Side-chain replacements in a minibinder against WhiB

The target was the transcriptional regulator WhiB, a member of a family of small actinobacterial iron-sulfur proteins. The site spanned helices and loops, with aromatic and aliphatic side chains flanked by acidic ones.

The target sequence, possibly one domain of the protein: MDWRDRGLCLREDPDLFFPIGSVSSGQVVVQTDEAKSVCRRCPVTEQCLAWAVLAGPVEGIWGGTTEGERRAARRRAVRRRTTAGTAA

The starting binder, 66 residues in two helices: SRVEQIRERLANFQRTLRYGQELAARVRRELGSSPAAQEFLPIVALPSRMLEKGIAKSERELAENQ

Modelled complex:
């Protein structure tokens, strides 16, 4: 296990992970799928996702997720913390 | 246009890098040298490296297109 190999995104063009344009455009969809494929193979994808969730409303594809997917997950997690605190 | 797209991408990289830097600073302030901070802070360095590459690339492209 080599720490230097952990971030496969470091071997890619950074632009790959930051699509510009409409999320429904075919170009953006294809680019997003390509970036997710790299993240699926990445041994640190969970750590990258955790970073993106904790850092705030960051743009780009991180840990195999889009900003919209993280936003939806964040809203769900906030609701769980509010209701999953000491229920009573 | 191409210049506007490059500027937008540069702004995205810079803003994202700032969010990561602020998170790292908060982790250092609130968690200090705890095991959680020691595990998490190196992870921030990985996104920062990619973002710095994106910034340098975008700045080079702007210079070439001005």
């Amino acid at each position: 296990m080599d720490w230097r190999d952990r971030g496969l995104c470091l071997r890619e063009d950074p632009d790959l992970f930051f699509p510009i344009g409409s999320v429904s455009s075919g170009q953006v969809v294809v680019q997003t799928d390509e970036a997710k494929s790299v993240c699926r193979r990445c041994p640190v994808t969970e750590q990258c996702l955790a970073w993106a969730v904790l850092a705030g409303p960051v743009e780009g594809i991180w840990g195999g997720t889009t900003e919209g997917e993280r936003r939806a997950a964040r809203r769900r997690a906030v609701r769980r913390r509010t209701t999953a605190g000491t229920a009573a | 246009s191409r210049v506007e797209q490059i500027r937008e991408r540069l702004a995205n990289f810079q803003r994202t890098l700032r969010y990561g830097q602020e998170l790292a600073a908060r982790v250092r302030r609130e968690l200090g040298s705890s095991p959680a901070a020691q595990e998490f802070l190196p992870i921030v360095a990985l996104p920062s490296r990619m973002l710095e590459k994106g910034i340098a690339k975008s700045e080079r492209e702007l210079a070439e297109n001005q």

All structures and binding outcomes here were computed rather than measured. Each variant was built on the best design so far, the baseline, and compared with it. Replacements are always in the binder, and the residues they contact are the target's.

The first variant was L46A/M50F/K53R, in helix 2. L46 had rested on target G7, L10 and V44, M50 on C9, P14 and W62, and K53 had hydrogen-bonded to the L10 backbone. Computed binding went up, and this became the baseline. F50 additionally reached F17 and F18, and R53 bonded to the backbones of C9, L10 and E12, while A46 made little contact. Aromatic packing and arginine's extra hydrogen-bond donors probably helped, though neither was tested alone.

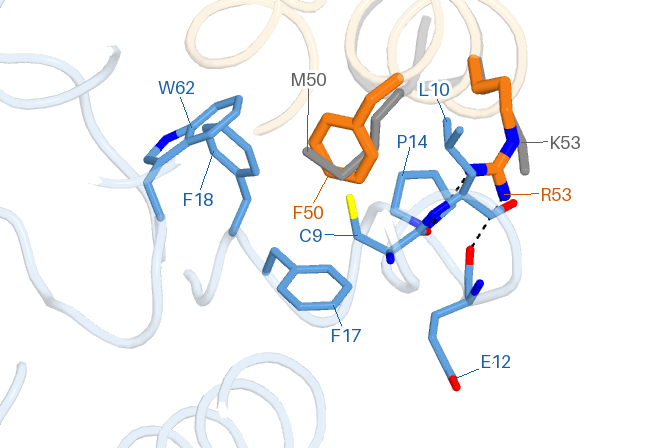
M50F and K53R, with old side chains gray, new ones orange, and target C9, L10, E12, P14, F17, F18 and W62 blue. The close-ups each come from a single predicted structure, whose polar contacts are dashed; the text follows the consensus of the predictions, so the two can differ.

A46G/F50V changed an alanine that grazed target R4 and W51, and the newly installed ring. Predicted binding was weaker, so the baseline stood. V50 kept C9, P14 and W62 but lost F17 and F18. Valine was probably too short, and glycine may have loosened the helix.

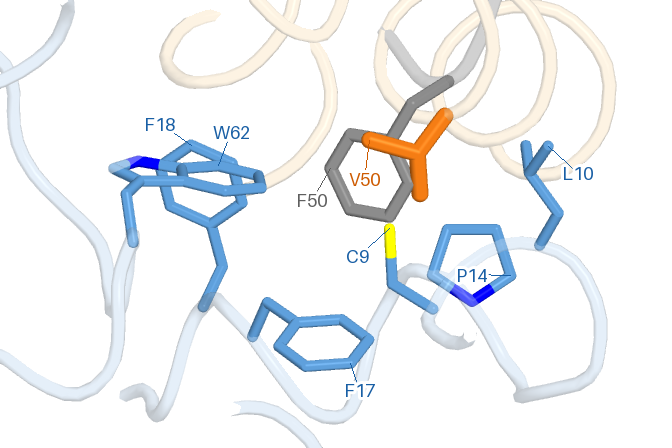
F50V among target C9, L10, P14, F17, F18 and W62.

Next came F13Q/F40M/P42R. F13 had lain against target P14 and F18, F40 had no consistent partner, and the P42 backbone bonded to R4. This variant came out ahead in the prediction and was kept. Q13 retained F18, M40 also lacked a partner, and the R42 backbone bonded to both W3 and R4. These modest contact changes do not clearly explain the gain.

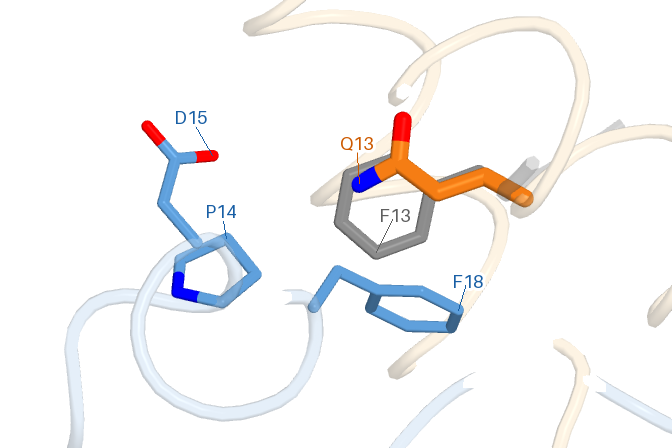
F13Q beside target P14, D15 and F18.

In E8Y/P47M/F50L, the outgoing glutamate had touched target I20, the proline R4, W51 and W62, and the phenylalanine the hydrophobic patch around P14. Computed binding went down sharply, and the variant was dropped. Y8 only brushed E59, M47 met C48 and both tryptophans, and L50 held only P14. Losing the ring's broad coverage seems the likeliest cause.

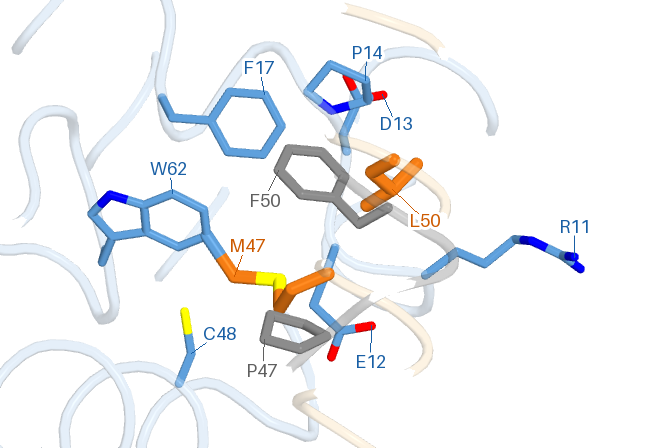
F50L and P47M with target residues including P14, F17, C48 and W62.

Q5N/L51F altered a glutamine on target I20 and a leucine on F18 and W62. It came out behind in the prediction and was set aside. N5 still reached I20, but binder F51 traded F18 for target W51, and binder R53 lost its bond to C9. The bulkier ring may have shifted how helix 2 sat.

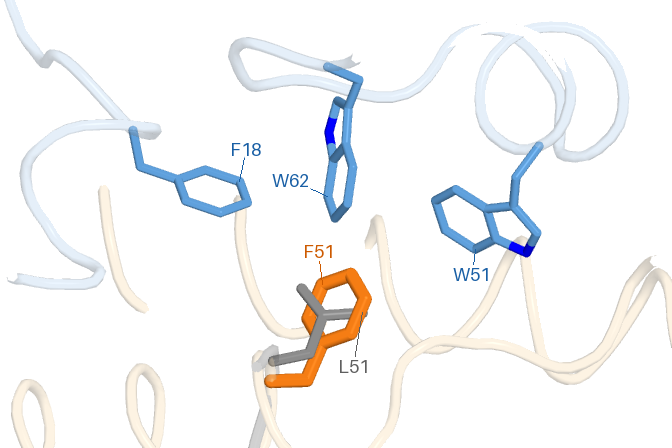
L51F near target F18, W51 and W62.

R15E/T16A/Y19L lay in helix 1, where R15 formed a salt bridge with target E59, T16 touched W51, V58 and W62, and Y19 covered A55 through V58. Predicted binding was essentially unchanged, and the baseline stayed. E15 had no stable partner, A16 kept only V58, and L19 kept P57 and V58. Either the lost contacts mattered little or opposing effects cancelled.

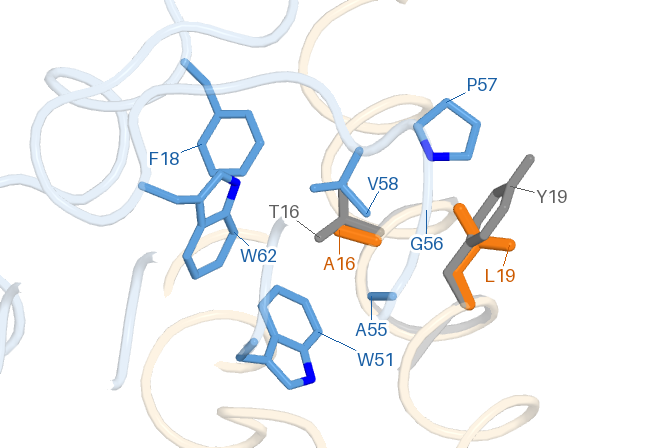
Y19L and T16A with target F18, W51, A55 through V58, and W62.

Q13F/F50M restored two starting residues, replacing the glutamine on target F18 and the ring on the P14 patch. The pair was predicted to destabilize the complex and was not kept. F13 regained P14, while M50 lost L10, P14 and F17. That fits a preference for a ring at 50, although position 13 may have contributed.

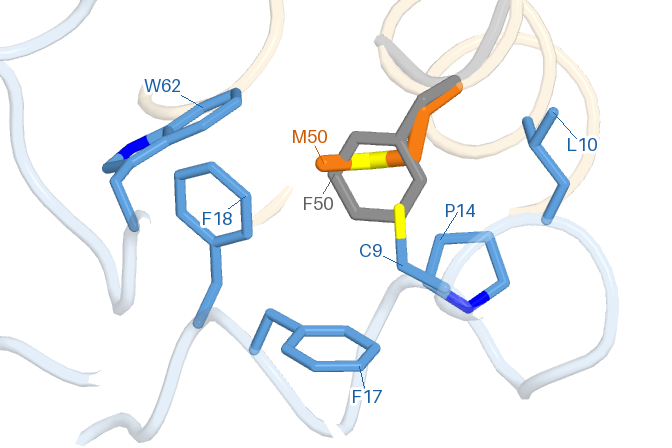
F50M against target C9, L10, P14, F17, F18 and W62.

Q5K/E8K/P47I/S58Q involved both helices. Q5 and E8 had leaned on target I20, P47 on R4, W51 and W62, and S58 had scarcely reached D15. Predicted binding was stronger, and all four were carried forward. Both lysines kept I20, I47 lay on the two tryptophans, and Q58 hydrogen-bonded to D15, as did binder Q13, though several backbone bonds from helix 2 disappeared. Added positive charge plausibly suited the acidic site, and removing proline may have regularized the helix.

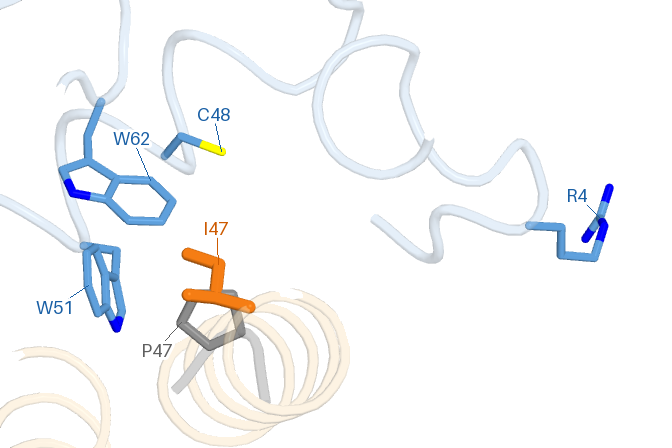
P47I beside target R4, C48, W51 and W62.

T16A/Y19L was then tried with binder R15 left in place. T16 now touched target F18, W51, V58 and W62, and Y19 touched A55, P57 and V58. Computed binding went up, giving a new baseline. A16 held only V58, L19 held A55 and V58, and the R15 salt bridge to E59 vanished, so contacts do not explain the gain. Both new residues favor helices, which may have helped; the earlier neutral result could reflect R15E or the different background.

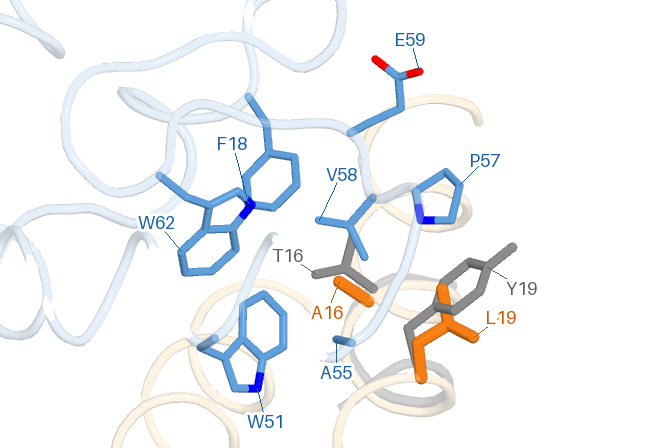
T16A and Y19L with target F18, W51, A55, P57, V58, E59 and W62.

Before the replacements K8R/G20S/I43V, K8 lay on target I20, G20 skimmed W51 and A55, and I43 contacted W3, Q47 and W51. The variant fell behind in the prediction and was discarded. R8 and V43 kept the same partners and S20 hydrogen-bonded to W51, but binder A16 lost V58 and L19 lost A55. Serine may have nudged helix 1 away, or valine may have filled its space less well.

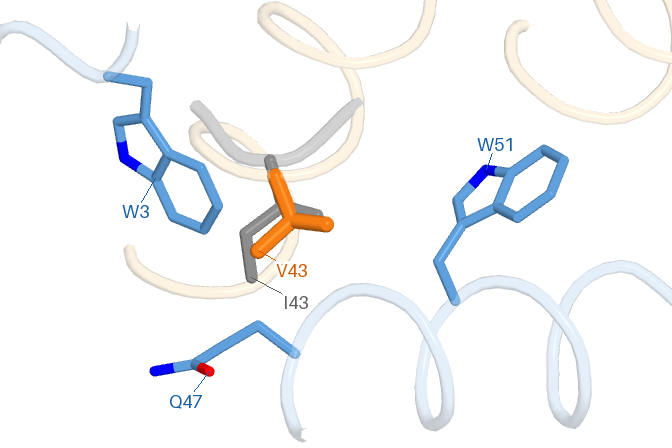
I43V against target W3, Q47 and W51.

V44T/F50A/L51Y/R53L changed the middle of helix 2. V44 had grazed target W51, F50 had covered the P14 patch, L51 had touched F18 and W62, and R53 had bonded to the L10 and E12 backbones. Predicted binding was far weaker, leaving the baseline in place. The binder could not be placed reliably, so no new contacts could be read. Removing the ring and the hydrogen-bond donors together was probably too much.

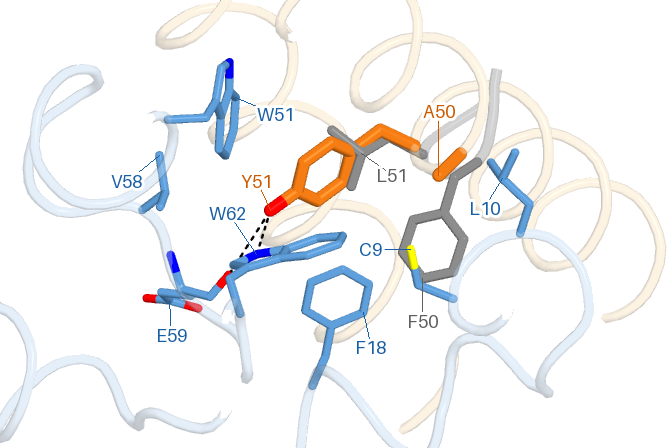
L51Y and F50A with target C9, L10, F18, W51, V58, E59 and W62.

With Q13F/M40F/R53K, the old residues were a glutamine on target F18, a methionine just reaching L54, and the arginine on the L10 and E12 backbones. Computed binding dropped steeply, and none was kept. F13 added P14, F40 met W51, and K53 preserved arginine's partners, but binder R9 lost its salt bridge to D15. That loss may have mattered, yet the contacts hardly account for so large a fall.

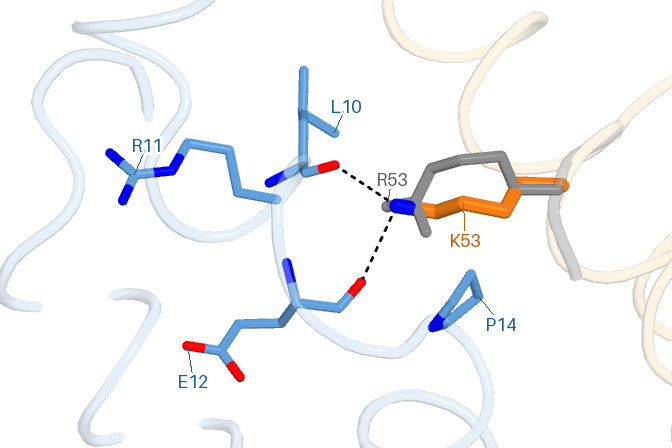
R53K beside target L10, R11, E12 and P14.

R9I/L19W/F50V replaced the arginine that paired with target D15 and touched F18 and I20, the leucine on A55 and V58, and the ring on the P14 patch. It was predicted to destabilize the complex severely and was rejected. No trustworthy binding geometry emerged. Presumably each helix had lost an anchor, though the bulky tryptophan could also have interfered.

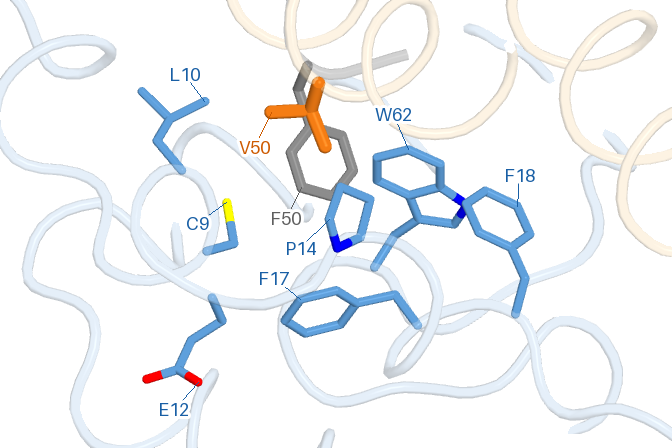
F50V with target C9, L10, E12, P14, F17, F18 and W62.

R26Y/I43M/A46S followed. R26 had hydrogen-bonded to the target's L54 backbone, I43 had touched W3, Q47 and W51, and A46 had rested on W3. Predicted binding weakened, and the baseline held. M43 kept the same partners, but Y26 found none and S46 only grazed R4. A new bond from binder E39 to W3 apparently did not make up for those losses.

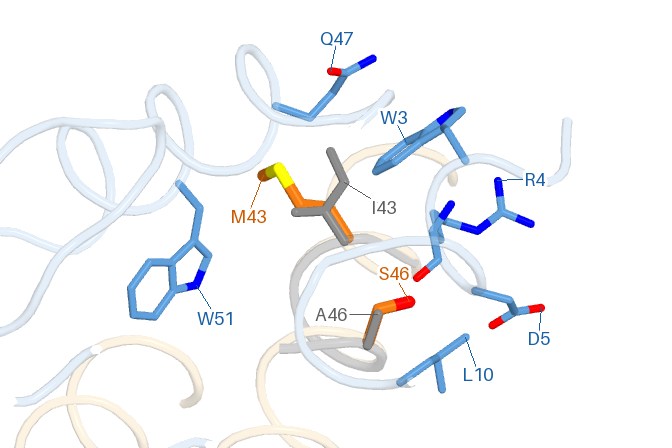
I43M and A46S near target W3, R4, D5, L10, Q47 and W51.

In K8E/I47S/K57H, K8 had sat on target I20, I47 on W51 and W62, and K57 had formed salt bridges with D13 and D15. The variant came out far behind in the prediction and was not adopted. E8 still touched I20, S47 met both tryptophans and hydrogen-bonded to W51, and H57 made only a hydrogen bond to D15. Poorer charge complementarity and a small polar group against the tryptophans probably both cost something.

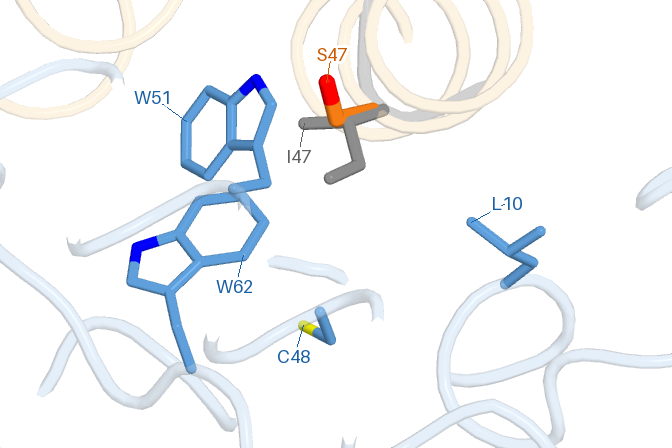
I47S with target L10, C48, W51 and W62.

V44I/R49W/F50V changed a valine at the edge of target W51, an arginine close to the like-charged R4, and the ring on the P14 patch. Computed binding went down a long way, so the baseline remained. I44 and W49 made only glancing contacts, and V50 held just L10. Any relief of charge repulsion was probably outweighed by the lost aromatic packing.

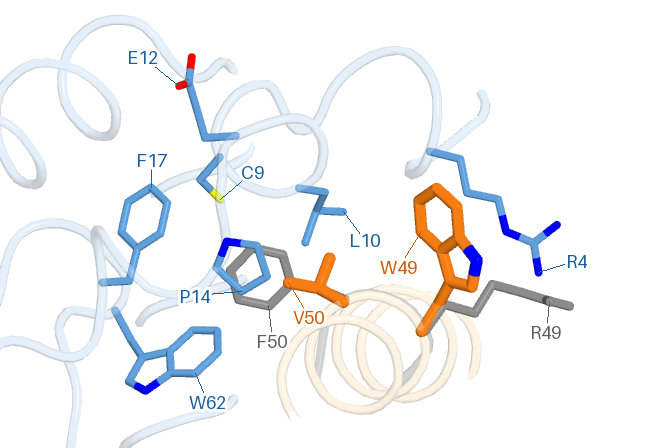
F50V and R49W with target R4, C9, L10, E12, P14, F17 and W62.

The best design overall was the baseline established by T16A/Y19L, which also carried L46A/M50F/K53R, F13Q/F40M/P42R and Q5K/E8K/P47I/S58Q. Its predicted binding was far stronger than that of the starting binder, and its interface was modelled with confidence.

Its sequence: SRVEKIRKRLANQQRALRLGQELAARVRRELGSSPAAQEMLRIVAAISRFLERGIAKQERELAENQ

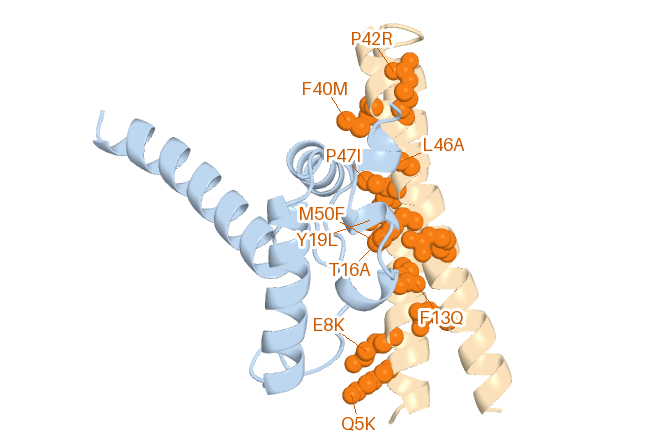
The whole final complex, with the target pale blue, the binder pale orange, and side chains that differ from the start as orange spheres.

Against this target, the predictions favored a hydrophobic center on helix 2: phenylalanine at 50 over target C9, L10, P14, F17 and W62, isoleucines at 43 and 47 against the tryptophans, and leucine at 51 on F18 and W62. Around it they favored long polar side chains, with binder R9, K57 and Q58 addressing target D15, K57 also reaching D13, and R26 and R53 bonding to the target backbone. On helix 1, the preferred design had lysines at 5 and 8, glutamine at 13, small residues at 16 and 20, and leucine at 19.

Because replacements always came in groups, each single preference is an inference. The most consistent was at position 50, where every variant that gave up phenylalanine had weaker predicted binding. The predictions also disfavored variants that put an aromatic residue at binder position 51, put serine at 20, 46 or 47, or gave up the salt bridges to target D13 and D15.